A cysteine sits on a loop at the heart of this binding site, with a leucine on one side, a glycine on the other, and aspartates and arginines nearby. It belongs to our target, a NifU N-terminal domain-containing protein of the NIF system for FeS cluster assembly, from unclassified Candidatus Rokubacteria.

Here is the target: MVYSTVIRDRFRHPRFRGRIVEPQAAFEDVNPLCGDRIRIECRIEHGTLSDARHHGDSCAICAASADVLLEIVVGRATEEAAAVLAAAVLERLEAKIRPTRMRCVTLPISVLRGALASLGGHPDEPVGEEAPPLRRRPDERLREEAPPPPGVPHVKAT

And here is our starting design, a helical minibinder of 88 residues: NAEIEAYREESREFFLGRMEDIAENTTERIERSGLGATPEQIQAVIKKRQIDMLKRRLKEIQRYARRNPTLEAKVGIEVIKELLAALQ

Co-folded model of the target and the binder:
Amino acid sequence: MVYSTVIRDRFRHPRFRGRIVEPQAAFEDVNPLCGDRIRIECRIEHGTLSDARHHGDSCAICAASADVLLEIVVGRATEEAAAVLAAAVLERLEAKIRPTRMRCVTLPISVLRGALASLGGHPDEPVGEEAPPLRRRPDERLREEAPPPPGVPHVKAT
Amino acid sequence: NAEIEAYREESREFFLGRMEDIAENTTERIERSGLGATPEQIQAVIKKRQIDMLKRRLKEIQRYARRNPTLEAKVGIEVIKELLAALQ
């Protein structure tokens, strides 16, 4: 398939790529079929997803899907953000995604849900108060390298 | 094992589809540039981009497999190596 204008624009000029200093929630996952890797980091203020950023190493469809997803959900209540369905992202991509590439669209959604689920019982922590509870298992994201700074290895993805 | 072979075929179809997308988008981009590239020049760029994509995905699946040594991860690695061998 030839990528839509939206997919190309979001891949080349993402609006939500980056990192959040001291996020209240974060999650990283890999699509084991293809090795696409996405991390989403969230800032929560008064039960609202006030900011979110994505980074990783993925195809153009996955990166664009993550960027569109975060555009949809930033500024919404965390419960609304967790409920966003793939159909909303697909509509914004303005392309028919071949069935074999659908996991490129769903991976960012599952990563966002994983981040929001990690909040435990306290999603409404104000900015500057104690960090949200850690996940049940030790969070390796604190010991793992962050993905490279923006722009370093992604110029070759189509 | 029928489940393993179904996953192998899904993985192959995924990467073949991604390779086809690279070919179509690369061709469109080069033709839009107006530089008059020959079919042979276009195919060389396509092949390089397909190889680069497969090598990058191999590294990421291998990284995943070190933490999650599943049969699916092993099959994904095998598929990518097979496709790389066919291009080289």
């Amino acid at each position: 398939m030839v990528y839509s204008t939206v997919i190309r624009d979001r891949f080349r000029h993402p609006r939500f790529r980056g990192r959040i200093v001291e996020p209240q929630a974060a999650f990283e996952d890999v699509n084991p079929l293809c090795g696409d890797r996405i991390r989403i980091e969230c800032r929560i203020e008064h039960g609202t997803l006030s900011d979110a950023r994505h980074h990783g190493d993925s195809c153009a469809i996955c990166a664009a899907s993550a960027d569109v997803l975060l555009e949809i959900v930033v500024g919404r209540a965390t419960e609304e953000a967790a409920a966003v369905l793939a159909a909303a992202v697909l509509e914004r991509l303005e392309a028919k995604i071949r069935p074999t590439r659908m996991r490129c669209v769903t991976l960012p959604i599952s990563v966002l849900r994983g981040a929001l689920a990690s909040l435990g019982g306290h999603p409404d922590e104000p900015v500057g108060e104690e960090a949200p509870p850690l996940r049940r298992r030790p969070d390796e994201r604190l010991r793992e390298e962050a993905p490279p700074p923006p722009g370093v290895p992604h110029v070759k993805a189509t | 094992n029928a489940e393993i072979e179904a996953y192998r075929e899904e993985s192959r179809e995924f990467f073949l589809g991604r390779m086809e997308d690279i070919a179509e988008n690369t061709t469109e981009r080069i033709e839009r540039s107006g530089l008059g590239a020959t079919p042979e020049q276009i195919q060389a760029v396509i092949k390089k981009r397909q190889i680069d994509m497969l090598k990058r995905r191999l590294k990421e699946i291998q990284r995943y497999a070190r933490r999650n040594p599943t049969l699916e991860a092993k099959v994904g690695i095998e598929v990518i190596k097979e496709l790389l061998a066919a291009l080289q």

All the structures and binding outcomes here come from computation, not measurement. We compare each mutant with the reference, meaning the best design so far, and edits are always in the binder.

## Mutant 1: position 25

N25→H is predicted to be harmful. In the reference, N25 on helix 1 lies against the target's V2 and Y3, hydrogen bonding to R8 and the backbone of M1 and Y3. Histidine may fit that network poorly, but the mutant has no reliable pose to inspect.

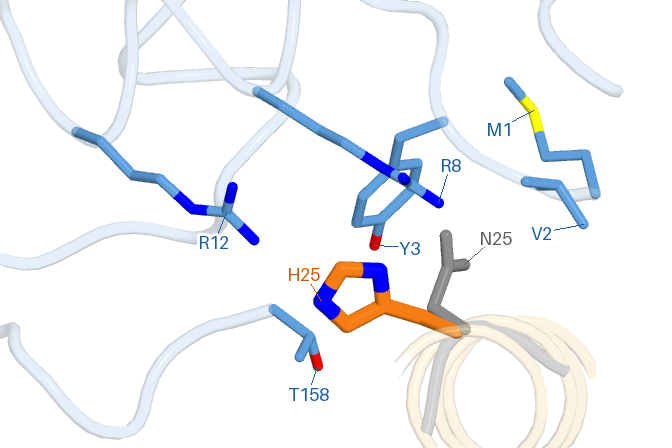
N25→H laid onto the reference pose near target M1, V2, Y3 and R8, with the old side chain gray, the new one orange and target residues blue. These views use one predicted model apiece and draw its polar contacts as dashes; only those that persist from model to model count as bonds in the text.

## Mutant 2: positions 20 and 24

Pairing E20→D with E24→Y brings a large predicted loss. On helix 1, E20 forms a salt bridge with target R98, and E24 hydrogen bonds to the backbone of target M1. Perhaps aspartate is too short for that bridge, but the pose is uncertain and either edit could be responsible.

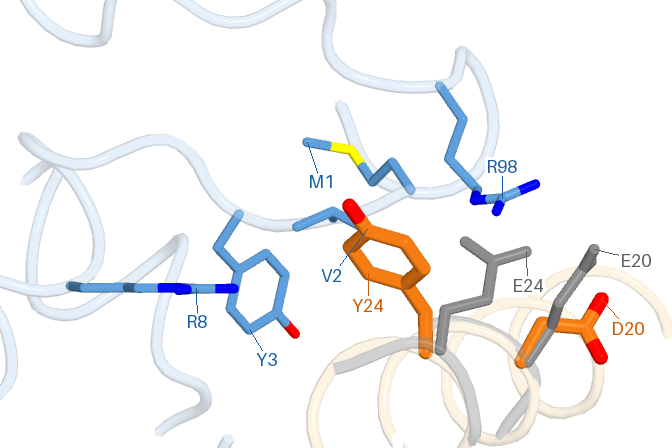
E20→D and E24→Y laid onto the reference pose, with target M1, R8 and R98.

## Mutant 3: position 56

R56→L is predicted to destabilize the complex. This helix 2 arginine rests against target D57 and pairs with its charge. Leucine cannot make that salt bridge, which may be why the mutant finds no convincing placement.

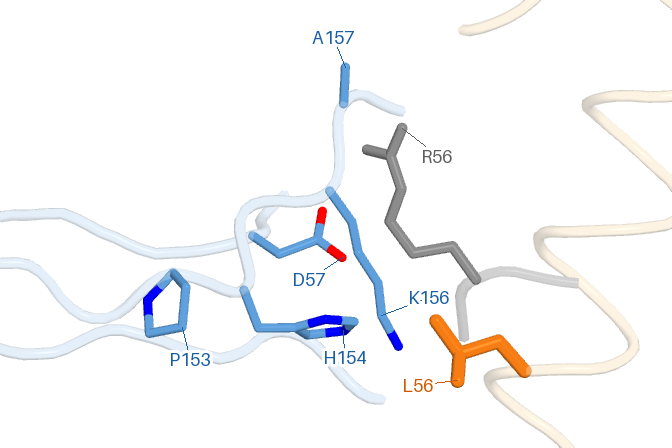
R56→L with target D57, P153 and H154.

## Mutant 4: positions 14 and 61

Together, F14→D and I61→H are predicted to be harmful. F14 on helix 1 nestles among target L33, C34, T100, R101 and C104, while I61 on helix 2 covers target C34 and G35. Both edits put polar groups at packed positions, but without a dependable pose we cannot tell which matters.

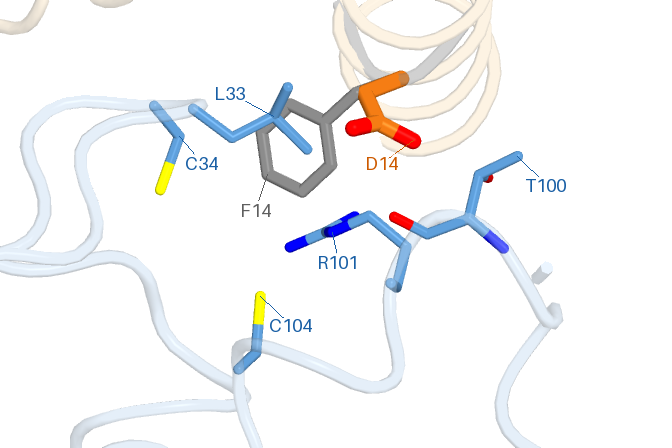
F14→D laid onto the reference pose among target L33, C34, T100, R101 and C104.

## Mutant 5: positions 32 and 57

For R32→W with R57→M, we get a predicted loss. The first edit removes a positive charge near target R8. The second removes the helix 2 arginine that bridges to target D36 and D57 and hydrogen bonds to nearby backbone. That cost plausibly outweighs any relief from repulsion, though the new pose is unresolved.

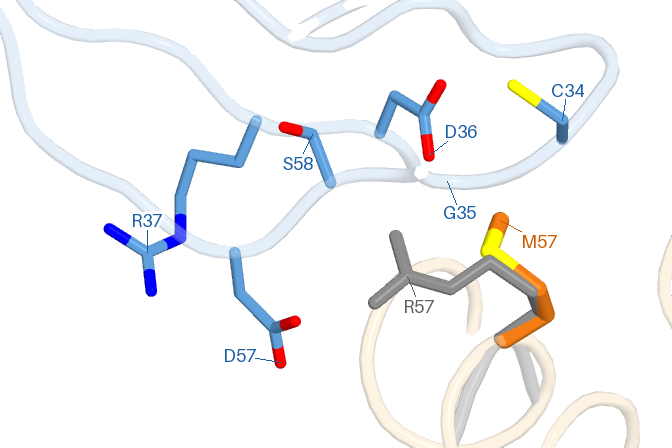
R57→M laid onto the reference pose beside target G35, D36 and D57.

## Mutant 6: positions 25 and 52

N25→K plus D52→Q is predicted to destabilize the complex. D52 on helix 2 has no lasting contact with the target, so suspicion falls on the lysine, which would bring positive charge near target R8. We have no trustworthy pose to check that against.

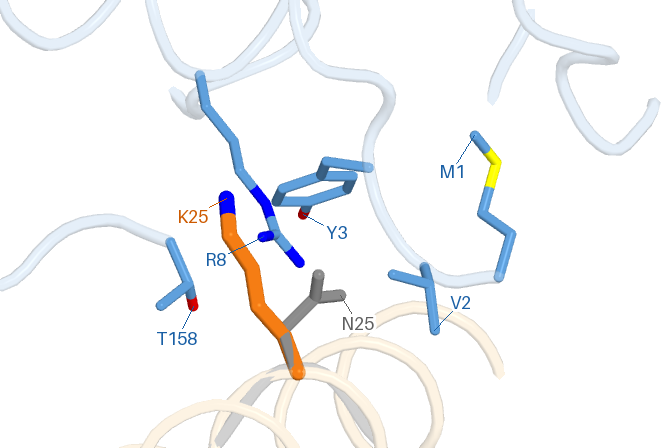
N25→K laid onto the reference pose near target M1, Y3 and R8.

## Mutant 7: positions 64 and 67

Y64→L with R67→K is predicted to be harmless, though no better. On helix 2, leucine keeps the tyrosine's contact with target V30 but misses P32, and lysine drops the arginine's salt bridge to target E144. The binder shifts and its E72 reaches target P32, perhaps compensating. We keep the starting design as the reference.

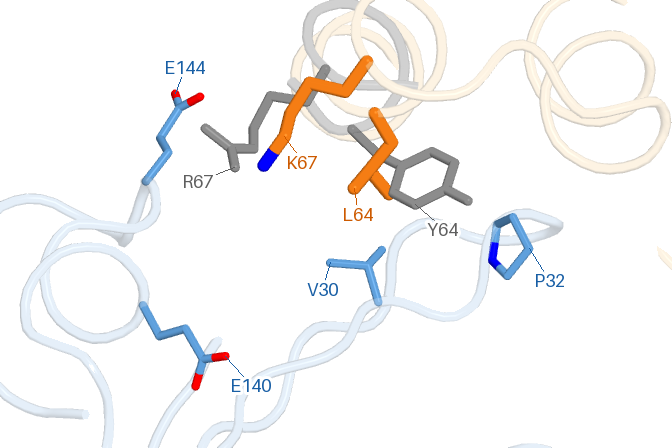
Y64→L and R67→K with target V30, P32 and E144.

## Mutant 8: position 24

E24→W leaves predicted binding about level. A hydrogen bond to the backbone of target M1 gives way to packing against target R8 and R12. Aromatic rings sit well against arginines, so this looks like an even trade in a shifted pose. The edit is not kept.

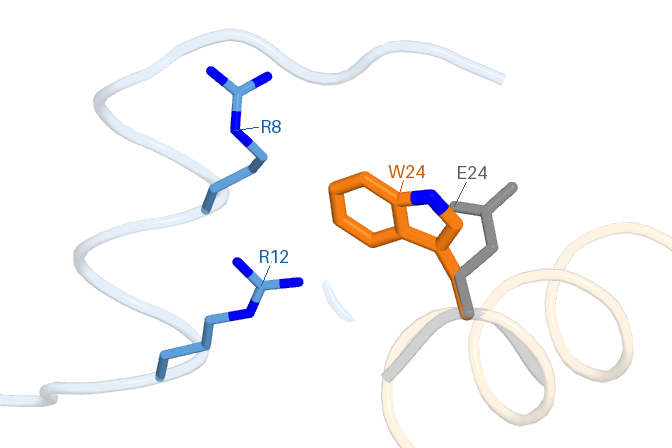
E24→W with target R8 and R12, the old binder laid onto the new pose.

## Mutant 9: positions 25 and 57

Combining N25→F and R57→Y gives a predicted loss. The aromatic rings can reproduce neither N25's hydrogen bonds near the target's N-terminus nor R57's salt bridges to target D36 and D57. With the pose unsettled, this mutant alone cannot separate the two effects.

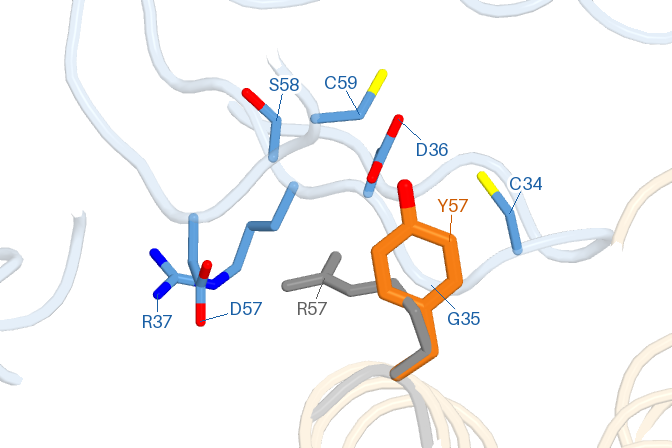
R57→Y laid onto the reference pose beside target G35, D36 and D57.

## Mutant 10: position 63

R63→M is predicted to be very harmful. R63 on helix 2 sits near target R37, so you might expect removing a like charge to help. Yet no clear binding pose emerges, and the contacts do not explain why.

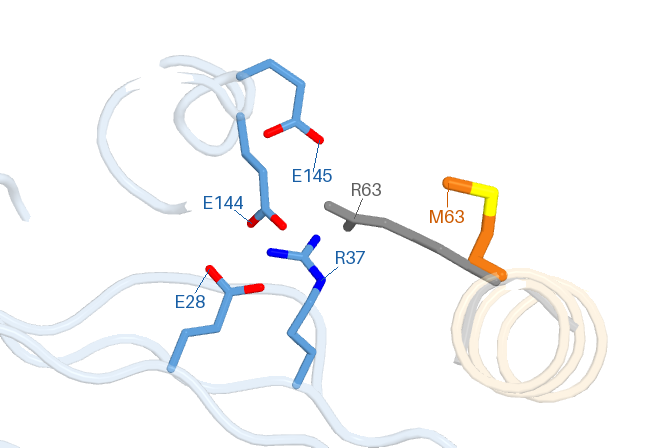
R63→M laid onto the reference pose, with target E28, R37, E144 and E145.

## Mutant 11: position 60

The charge reversal E60→K is predicted to be neutral. On helix 2, glutamate pairs with target R37 but lies close to the negative D57. Lysine pairs with target D57 instead and hydrogen bonds to its backbone, while binder R18 loses its bridge to target D36. These changes seem to cancel, and the reference stays.

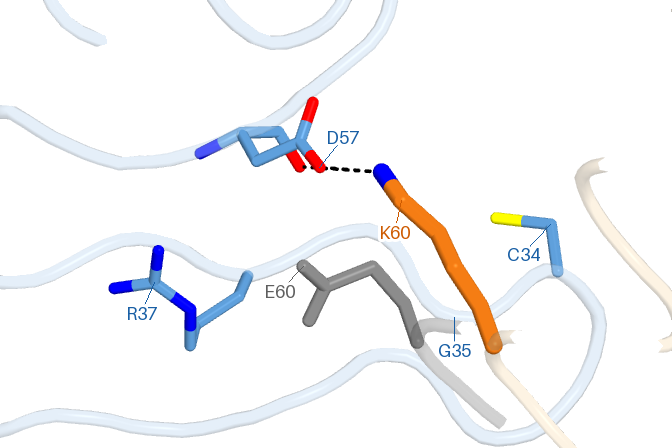
E60→K with target G35, R37 and D57.

## Mutant 12: position 25

On its own, N25→F delivers a large predicted gain. The asparagine's hydrogen bonds go, and the ring lies against target Y3 and R8. The pose shifts too: binder S11 now touches target L33 and bonds to its backbone, while binder D21 lets go of target M1 and R98.

A nonpolar ring may suit this spot better than histidine or lysine, or may act through that shift. We can also now attribute mutant 9's loss to R57→Y. This becomes our reference, and F25 carries forward.

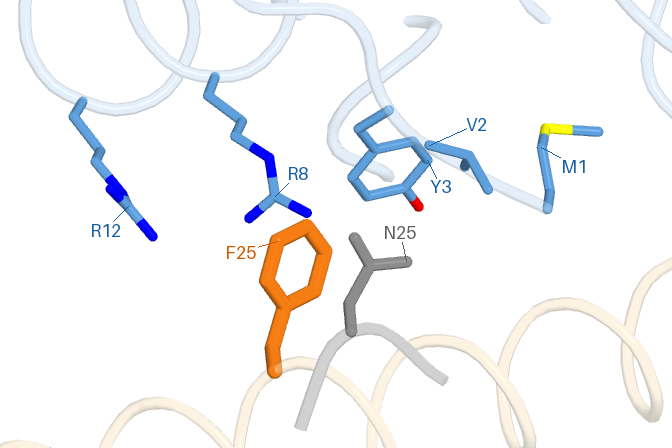
N25→F with target M1, Y3, R8 and R12.

## Mutant 13: positions 10 and 73

E10→T alongside A73→Y is predicted to be harmful. On helix 1, threonine still touches target L33 but loses the glutamate's packing and salt bridge with target R103. On helix 3, tyrosine reaches target V30 and P32, where alanine only grazes P32, but binder Y64 slips off that proline. The added packing apparently fails to cover the losses, so neither edit stays.

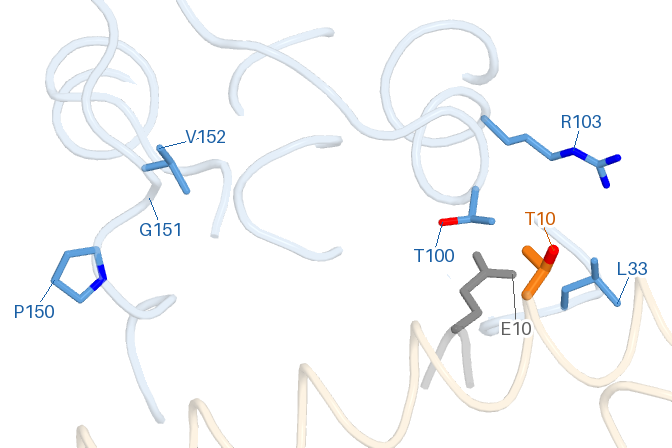
E10→T with target L33, T100 and R103.

## Mutant 14: positions 13 and 14

E13→D with F14→Q is predicted to stabilize the complex greatly. On helix 1, aspartate retains the glutamate's contacts with target T100, adding a salt bridge to R98 and packing against R101. Glutamine gives up the ring's contacts with target R101 and C104, stays against C34, and hydrogen bonds to N31 and the backbone of T100.

This patch seems to reward well-placed polar groups, although neither edit can take the credit alone, and contacts move elsewhere as the pose shifts. Both edits enter the reference.

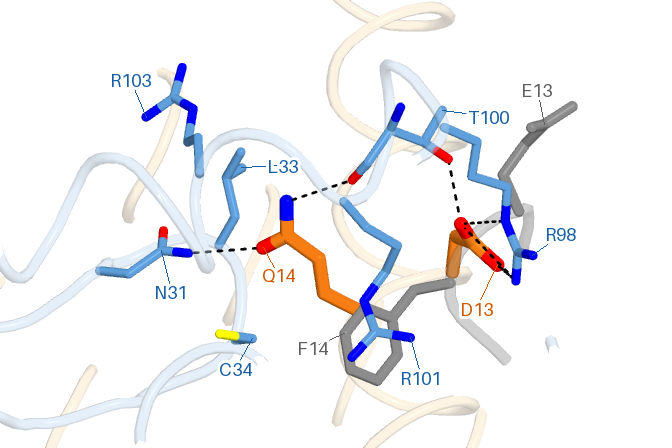
E13→D and F14→Q with target N31, C34, R98, T100 and R101.

## Mutant 15: position 60

E60→R is predicted to be helpful. Arginine exchanges the glutamate's salt bridge with target R37 for one with D57, hydrogen bonds to the backbone of G35, and lies along V30, R37 and D57. That broad contact may outweigh the repulsion from R37. Lysine is neutral here, but on a different reference, so the comparison is imperfect. We carry R60 forward.

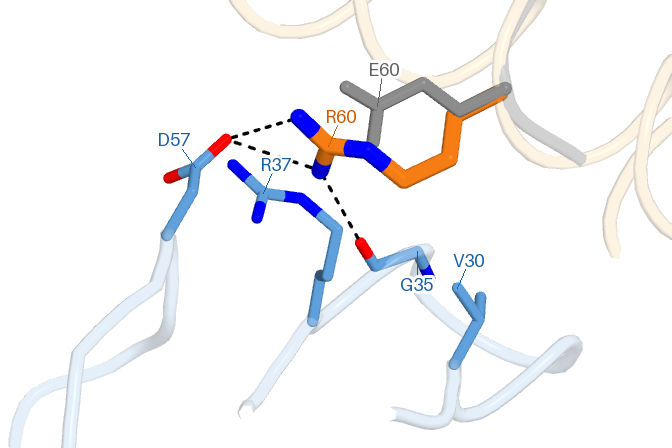
E60→R with target V30, G35, R37 and D57, the old binder laid onto the new pose.

## Mutant 16: position 61

With I61→V, predicted binding hardly changes. The shorter side chain loses touch with target G35 but stays against P32, suggesting that the extra carbon contributes little. The reference keeps its isoleucine.

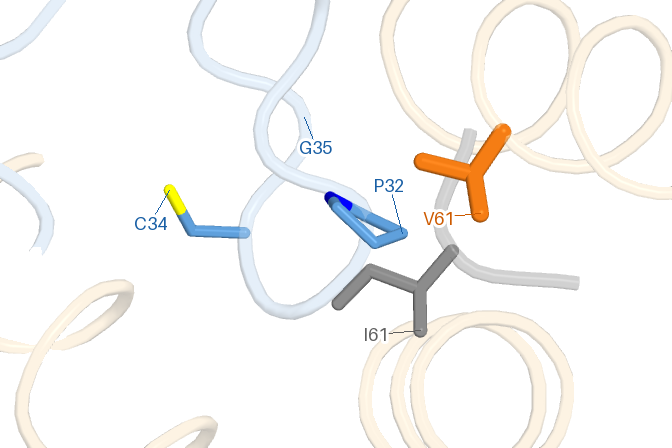
I61→V with target P32, C34 and G35.

## Mutant 17: positions 18 and 57

R18→M and R57→E together produce a large predicted loss. The binder adopts a different pose, with position 18 on helix 1 touching target R101 instead of C59. Position 57 loses its salt bridges to target D36 and D57 and its hydrogen bond to the C34 backbone, and now places a negative charge near D36. That reversal is a likely cause, though the methionine may contribute.

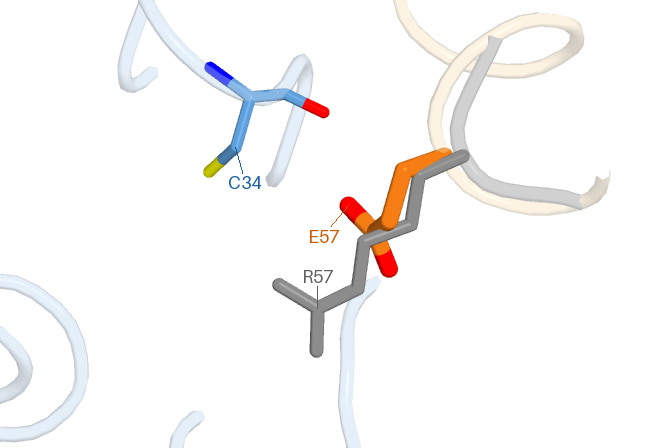
R57→E with target C34, the old binder laid onto the new pose.

## What this target wants

The best design overall is mutant 15, which carries E13→D, F14→Q, N25→F and E60→R. It shows a large predicted gain over the start, and its interface is modelled with confidence.

Here is its sequence: NAEIEAYREESRDQFLGRMEDIAEFTTERIERSGLGATPEQIQAVIKKRQIDMLKRRLKRIQRYARRNPTLEAKVGIEVIKELLAALQ

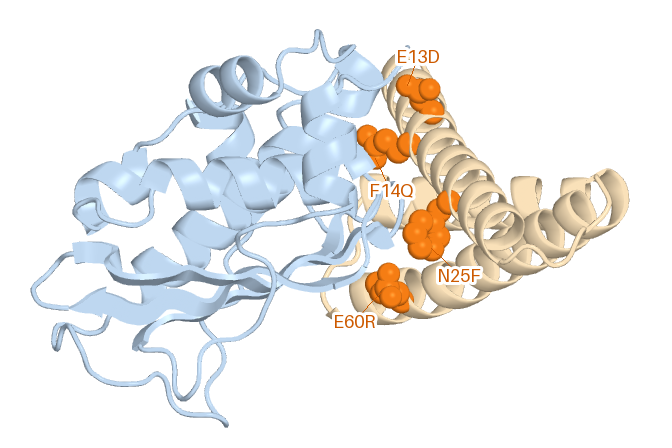
The whole final complex, with the target pale blue, the binder pale orange and side chains that differ from the start as orange spheres.

The predictions favor a binder that surrounds the target's P32, L33 and C34 loop, here using Y7, S11, F15, I61, Y64 and V75. There is some latitude, since valine at 61 and leucine at 64 appear tolerated.

On helix 1, they favor acidic side chains at 10 and 13, facing target R103 and R98 respectively, with D13 accompanied by a neutral, hydrogen-bonding glutamine at 14. They also favor phenylalanine at 25, although it keeps no steady target contact in the final model, so its role may be indirect.

On helix 2, they favor arginines at 56, 57 and 60, all converging on target D57, with binder R57 also reaching target D36.

As for what to avoid, every mutant that replaces binder R57 is a predicted loss, as are leucine at 56 and histidine at 25. The pairs F14→D with I61→H and E20→D with E24→Y are disfavored too. And the predictions favor keeping binder R63 over methionine, even though its neighbor on the target carries the same charge.